Biochemist: Our target is a Roadblock/LAMTOR2 domain-containing protein from Gammaproteobacteria: MSNSLHENIEVIESGYEFLLAYAAQGRESDDGSDTRATLSRMSDATVAIVTSLGDEDGEFPAVVVDDSRKAGAAIRLVLGQDKISSELVDNLNASIHLRALLTDLFLLSETGNSNQRD

The starting binder is a nanobody: QVQLVESGGALVQPGGSLRLSCAASGFTSSLSRDRWYRQAPGKEREWVATIYSRSDVTAYEDSVKGRFTISRDDARNTVYLQMNSLKPEDTAVYYCAKGGMGPGYEIFIRSWGQGTQVTVSS

The predicted pose of the binder on its target:
């Protein structure tokens, strides 16, 4: 697994950790929060994953590409709002599309790292 | 199995700084994510910061961003939390934790430390 793929996986995982905490804050607006920047970095990471795996052979890379596109679309839907409430992020966190991508990336990280990269 | 021991908690004045340490012993996975959590009296434990071992990626809860820095020293198998510009609301027991993103899309903590008390008051 390339270093840039690892980095993008970790961007999505760390972004999700942030979004879980944000969802618990009970806010009506993302003013003064890193929520929009976090979502933007996650969106960029989904695009980078699609580019990185788009020509890879095999069934699972194709699954990851498809789920990255779907999750990215959901993230960008949220980014398009004038205000991003904690409730909106809670709904994104519950989205089947984001959850599917997170599961894919977990499996990819676990299987890719079992062979020791360093 | 891994054992985690936090240290460095103290009483400090508002505006002060502390550096917390989390020493790990036993088997550690290269896939571990190192985290700090804190728990104030009467509140639920809350996430503070995470560091990912294979990249420059770190993440911080909004209230500590810009004031706290998570880092690790692989040679000492130790994770640090540098806390600057401390405020009374940072008063809590601080815990380090190791775990990853588990099945079912939840953060799965495999190991917790015993905690170290940080008190910020004049």

What does the site look like?

Structural biologist: It is a mostly helical face of the target, with acidic Glu10, Glu13 and Glu17 alongside hydrophobic surface from Tyr16, Phe18, Leu20, Leu102 and Phe106. Our binding labels come from assessing predicted interfaces, so structures and outcomes alike are computed, not measured. Numbering runs sequentially along each chain, without an antibody scheme. The baseline is the best design so far, initially the starting nanobody, which has no reliable placement on the target.

Biochemist: The first mutant changes the binder's arginine 35 to histidine in CDR1 and tyrosine 105 to arginine in CDR3. Verdict?

Structural biologist: Predicted to be detrimental. Neither design settles convincingly on the target, so there are no contacts to explain why.

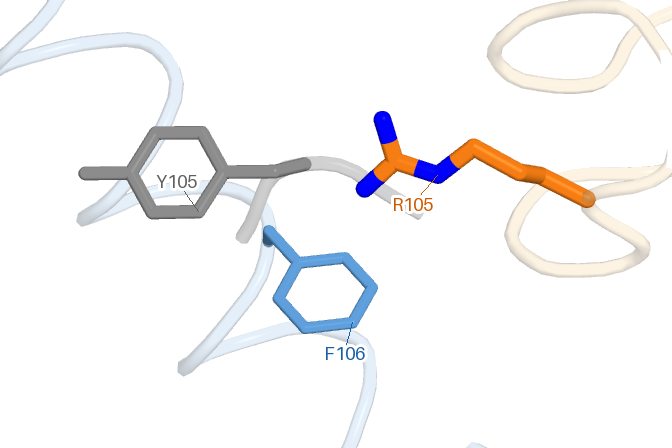
Tyrosine 105 to arginine near target Phe106, with the old binder overlaid on the new pose; old side chains are gray, new ones orange and target residues blue. In every panel, a dashed line is a polar contact in that particular model; the description keeps to bonds found in a majority of the models.

Biochemist: Would arginine 54 to serine in CDR2, with isoleucine 107 to leucine in CDR3, improve on the baseline?

Structural biologist: No, a predicted setback. One replacement removes a charge and the other moves a side-chain branch, but the binding position remains uncertain.

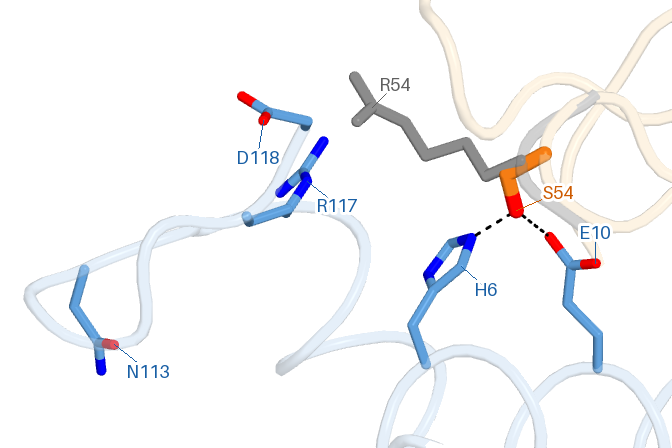
Arginine 54 to serine, with target His6, Glu10 and Arg117.

Biochemist: Rate leucine 31 to histidine in CDR1, with glycine 102 to asparagine in CDR3.

Structural biologist: Most likely harmful, as modelled. Both add polar groups, with no trustworthy pose to show what they meet.

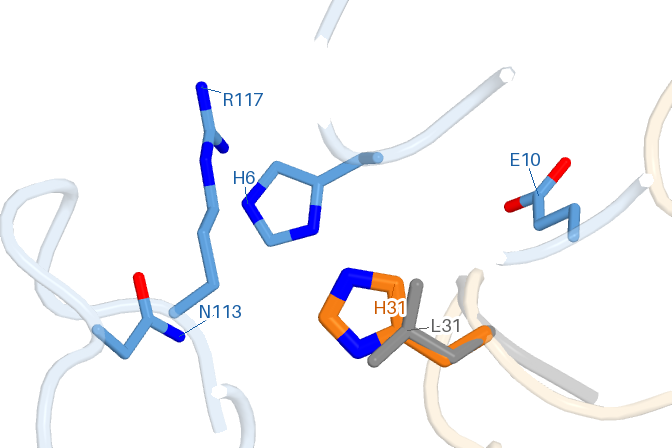
Leucine 31 to histidine near target His6, Glu10 and Asn113, with the old binder overlaid on the new pose.

Biochemist: Weaker or stronger with leucine 31 to proline and arginine 35 to asparagine?

Structural biologist: Predicted weaker. Proline restricts the CDR1 backbone and asparagine removes a charge, but without a dependable complex the cause stays open.

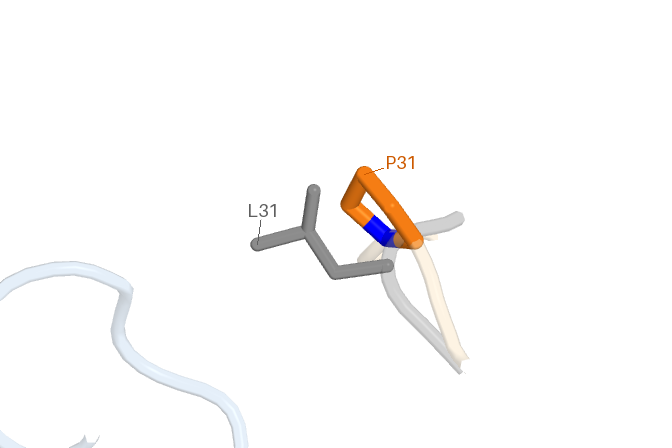
Leucine 31 to proline, with the old binder overlaid on the new pose and no target residue close enough to draw.

Biochemist: Choose a label for leucine 31 to lysine, again with arginine 35 to asparagine.

Structural biologist: Detrimental, by prediction. This effectively moves a positive charge along CDR1, and the placement is still unresolved.

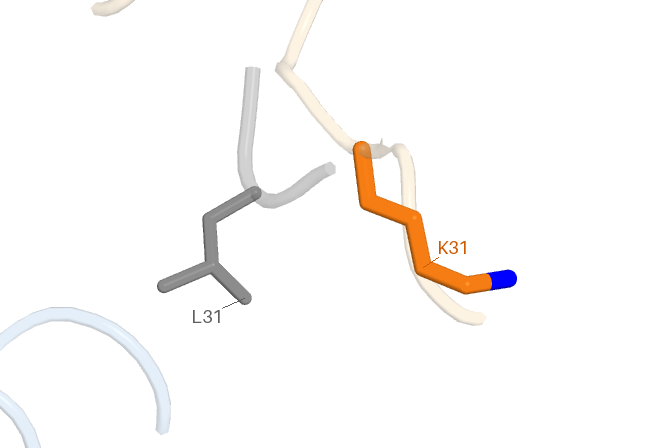
Leucine 31 to lysine, with the old binder overlaid on the new pose and no target residue within drawing range.

Biochemist: What is the verdict on methionine 101 to leucine alone, in CDR3?

Structural biologist: Computed as detrimental. A flexible hydrophobic side chain becomes a branched one, with no reliable contacts to interpret. The starting design remains the baseline.

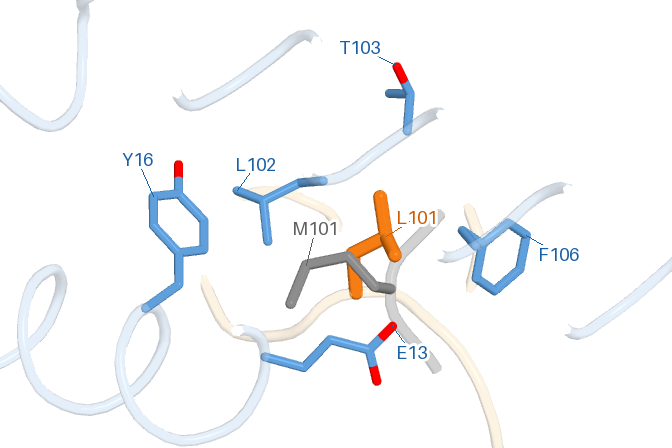
Methionine 101 to leucine, with target Glu13, Tyr16 and Phe106.

Biochemist: Would changing tyrosine 105 to glycine improve our binder?

Structural biologist: Yes, a large predicted improvement, and it becomes the baseline. The nanobody now takes a well-defined position, with its Gly105 just grazing target Tyr16, Leu20 and Leu102. Glycine offers almost no surface, so I infer that removing bulk, or freeing the backbone, lets CDR3 settle against the helices.

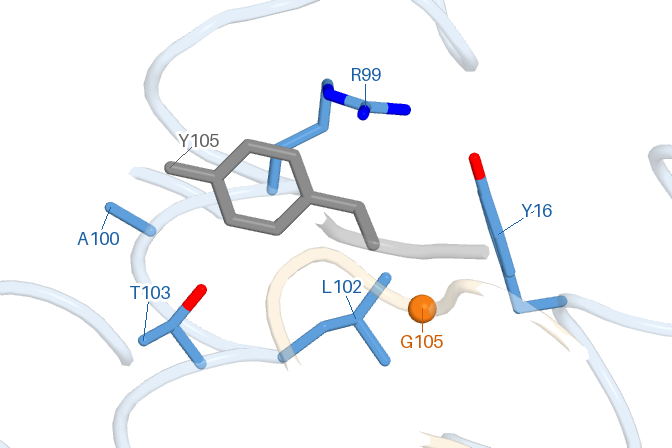
Tyrosine 105 to glycine, with target Tyr16, Arg99 and Leu102.

Biochemist: How do you rate leucine 31 to isoleucine, with arginine 110 to aspartate in CDR3?

Structural biologist: Neither old residue contacts the target consistently. The pair is most likely beneficial, by prediction, and both join the baseline. Binder Ile31 rests against target Glu110, while binder Asp110 finds no lasting partner. The added packing may help, but the two effects cannot be separated.

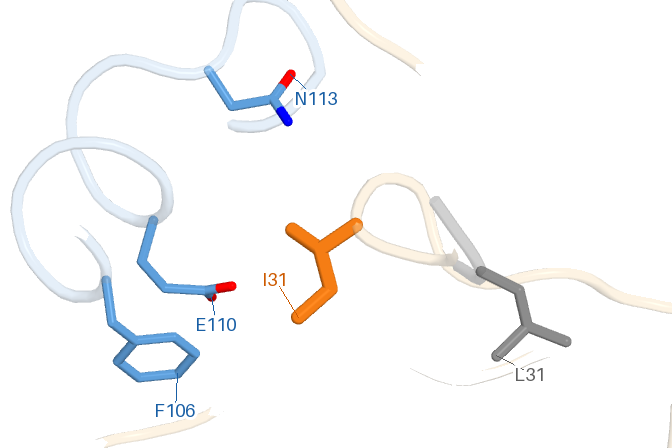
Leucine 31 to isoleucine near target Phe106, Glu110 and Asn113, with the old binder overlaid on the new pose.

Biochemist: Is it weaker or stronger with arginine 35 to lysine and, in CDR2, tyrosine 52 to asparagine?

Structural biologist: Binder Arg35 lies against target Glu17 in a salt bridge; binder Tyr52 hydrogen-bonds to that glutamate and covers target Glu10, Glu13 and Ser14. Neither: predicted binding is about the same, so the baseline stays. Lysine keeps the bridge, while asparagine packs only against Glu10. The binder's Ser55 loses a hydrogen bond to target Glu10, but its Arg33 gains a salt bridge there and its Met101 reaches target Glu17, perhaps compensating.

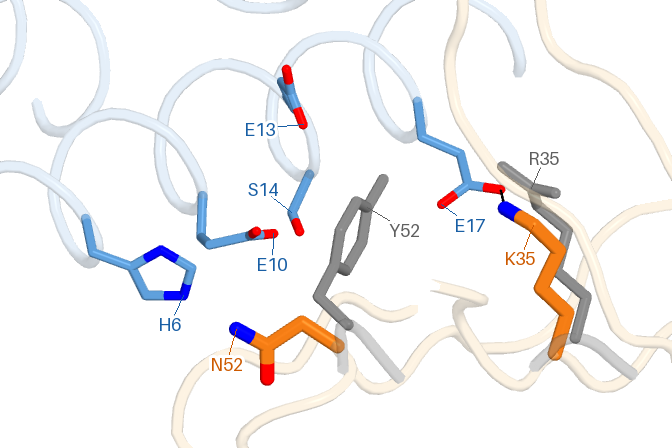
Tyrosine 52 to asparagine and arginine 35 to lysine, with target Glu10, Glu13, Ser14 and Glu17.

Biochemist: Which label fits serine 55 to alanine in CDR2, with isoleucine 107 to histidine?

Structural biologist: Binder Ser55 touches target Glu7 and hydrogen-bonds to Glu10 through both backbone and side chain; binder Ile107 leans on target Glu17 and Leu20. Strongly detrimental, in the prediction, and the pose becomes uncertain. Losing the hydroxyl or putting a polar ring beside Leu20 could be responsible.

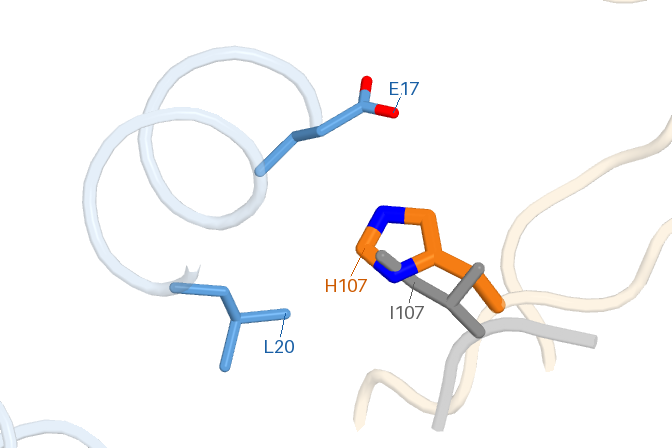
Isoleucine 107 to histidine, with target Glu17 and Leu20.

Biochemist: Your verdict on arginine 35 to lysine, with proline 103 to threonine in CDR3?

Structural biologist: The arginine pairs with target Glu17, and the proline sits against target Phe106. Predicted to be very detrimental, leaving no dependable placement. Lysine is tolerated in the earlier pairing, so I suspect the loss of proline's rigid ring, though no mutant isolates it.

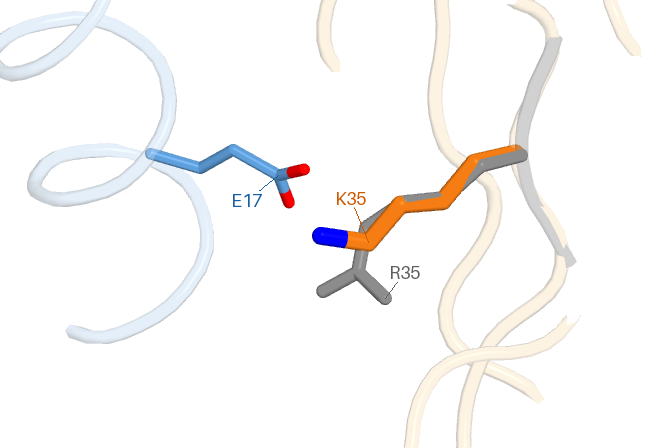
Arginine 35 to lysine near target Glu17, with the mutant overlaid on the baseline's pose.

Biochemist: Would a mutant with tyrosine 52 to phenylalanine and glycine 105 to glutamate beat the baseline?

Structural biologist: The tyrosine hydrogen-bonds to target Glu17, and the glycine skims target Tyr16, Leu20 and Leu102. No, a large predicted setback, with no convincing pose. Phenylalanine lacks the hydroxyl, but asparagine at 52 also loses that bond without obvious cost. Glutamate's bulk and charge beside a hydrophobic patch seem the likelier problem.

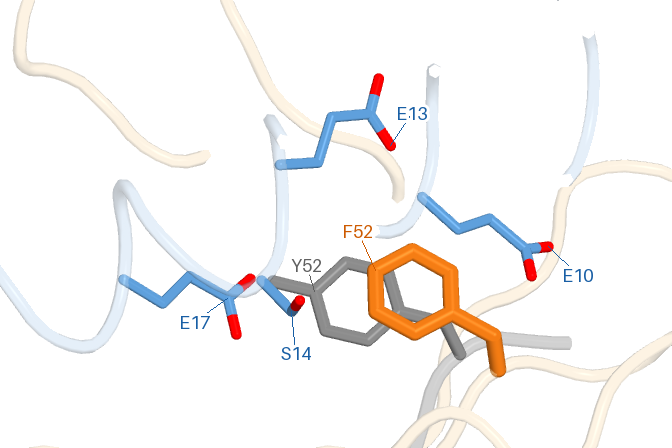
Tyrosine 52 to phenylalanine, with target Glu10, Glu13, Ser14 and Glu17.

Biochemist: Rate valine 57 to serine in CDR2, with glycine 104 to serine in CDR3.

Structural biologist: The valine packs against target Glu10, and the glycine's backbone hydrogen-bonds to target Thr103. Most likely very harmful, as computed. Binder Ser57 only brushes Glu10, and binder Ser104 makes glancing contact with target Arg99 and Thr103. A new backbone bond from binder Pro103 to Thr103 apparently cannot offset the losses.

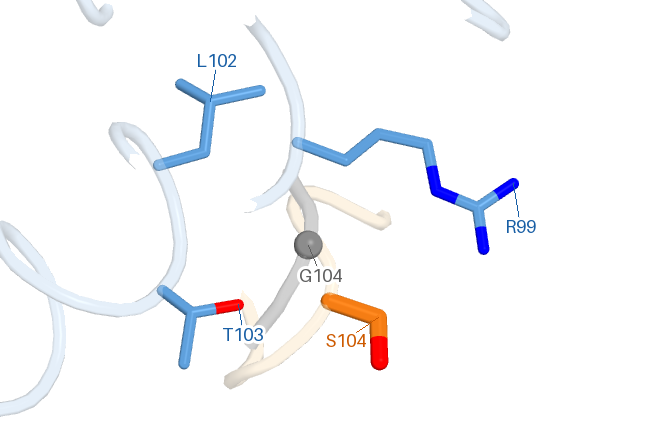
Glycine 104 to serine, with target Arg99, Leu102 and Thr103.

Biochemist: Weaker or stronger with tyrosine 52 to tryptophan and glycine 102 to tyrosine?

Structural biologist: The old tyrosine bonds to target Glu17, while the glycine lightly meets target Phe106. Predicted much weaker. Tryptophan keeps the packing partners but bonds to target Glu13 instead. Binder Tyr102 still hardly reaches Phe106, and binder Met101 loses its packing with target Tyr16. The larger rings may disturb how the loops sit.

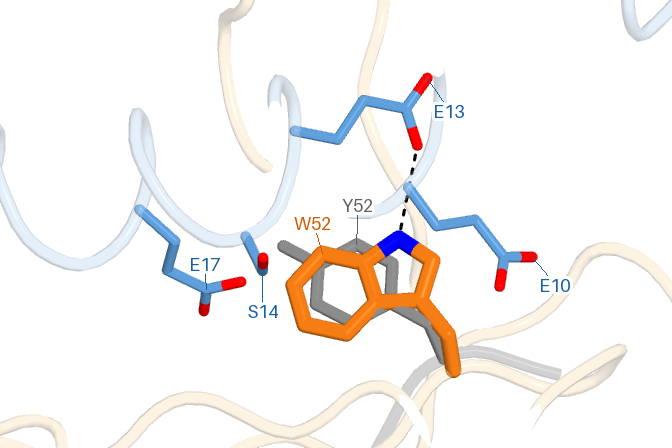
Tyrosine 52 to tryptophan, with target Glu10, Glu13, Ser14 and Glu17.

Biochemist: Pick a label for valine 57 to serine with isoleucine 107 to leucine.

Structural biologist: The valine rests on target Glu10, the isoleucine on target Glu17 and Leu20. Highly detrimental, as modelled. Leucine keeps both partners and binder Lys65 gains packing with target Asp34, but serine scarcely touches target Glu10 and Val11. Both mutants with Ser57 fare badly, suggesting that valine's packing matters, although neither changes it alone.

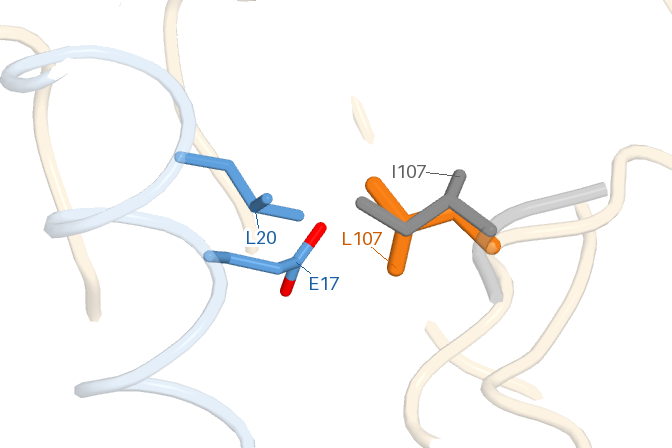
Isoleucine 107 to leucine, with target Glu17 and Leu20.

Biochemist: Verdict on arginine 33 to glutamate in CDR1, with alanine 59 to valine in CDR2?

Structural biologist: The arginine forms a salt bridge with target Glu13, and the alanine touches target Ser14. Predicted to be beneficial, so both enter the baseline. Valine spans target Ser14 and Phe18. Glutamate gives up the bridge and sits near the like charge of target Glu10, while binder Arg35 loses packing against target Glu17 but keeps its bridge. The added hydrophobic contact may outweigh those costs, though neither replacement can claim sole credit.

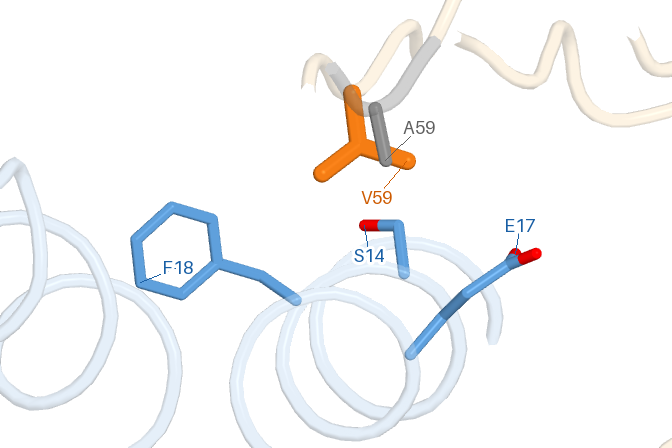
Alanine 59 to valine, with target Ser14, Glu17 and Phe18.

Biochemist: Would glycine 105 to asparagine improve on that baseline?

Structural biologist: The glycine makes only light contact with target Tyr16, Leu20 and Leu102. No, a large setback is predicted. Asparagine packs against Tyr16 and Leu102, bonds through its backbone to Tyr16, and hydrogen-bonds to the backbone of target Arg99. Binder Lys65 also escapes the like charge of target Arg41, yet binder Gly104 loses its bond to target Thr103. Fitting a side chain here probably shifts the loop, so extra contacts need not help.

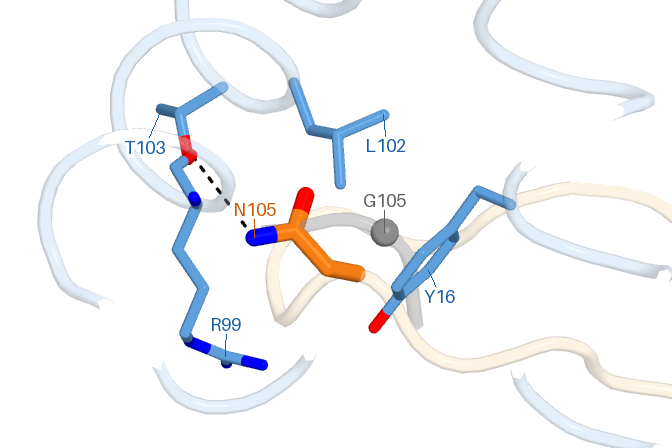
Glycine 105 to asparagine, with target Tyr16, Arg99, Leu102 and Thr103.

Biochemist: Which design ranks highest overall?

Structural biologist: The one combining tyrosine 105 to glycine, leucine 31 to isoleucine, arginine 110 to aspartate, arginine 33 to glutamate and alanine 59 to valine. It is predicted to bind far better than the start, with a confidently modelled interface: QVQLVESGGALVQPGGSLRLSCAASGFTSSISEDRWYRQAPGKEREWVATIYSRSDVTVYEDSVKGRFTISRDDARNTVYLQMNSLKPEDTAVYYCAKGGMGPGGEIFIDSWGQGTQVTVSS

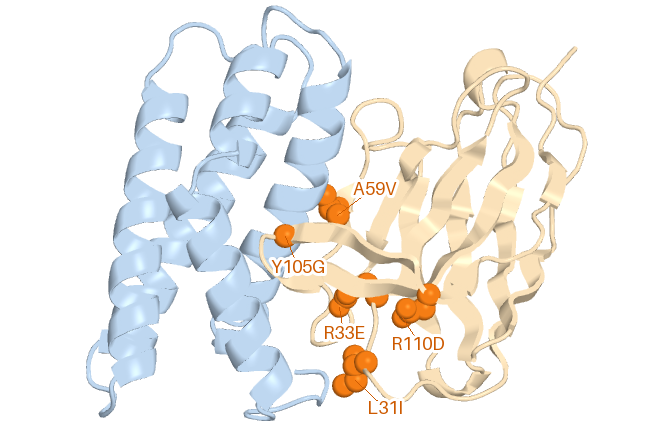
The whole final complex, with the target pale blue, the binder pale orange and side chains that differ from the start as orange spheres.

Biochemist: So what does this target want from a binder?

Structural biologist: The predictions favor polar partners for its glutamates. Target Glu17 takes a salt bridge from binder Arg35 and hydrogen bonds from binder Trp47, Thr50 and Tyr52, while target Glu10 bonds to binder Ser55 and the Arg54 backbone. The binder's framework contributes too, pairing Asp62 with target Arg27 and Lys65 with target Asp34. Positive charge is not needed everywhere, since the best design has acids at 33 and 110.

They also favor modest hydrophobic side chains on the binder: Val57 against target Glu10, Val59 against Phe18, Met101 against Tyr16, Pro103 against Phe106 and Ile107 against Leu20. Paired replacements caution against polar residues at binder positions 57, 103 and 107, larger rings at 52, and side chains at 102 and 104. The clearest predicted preference is to keep glycine at 105 and avoid bulk where CDR3 lies against the helices.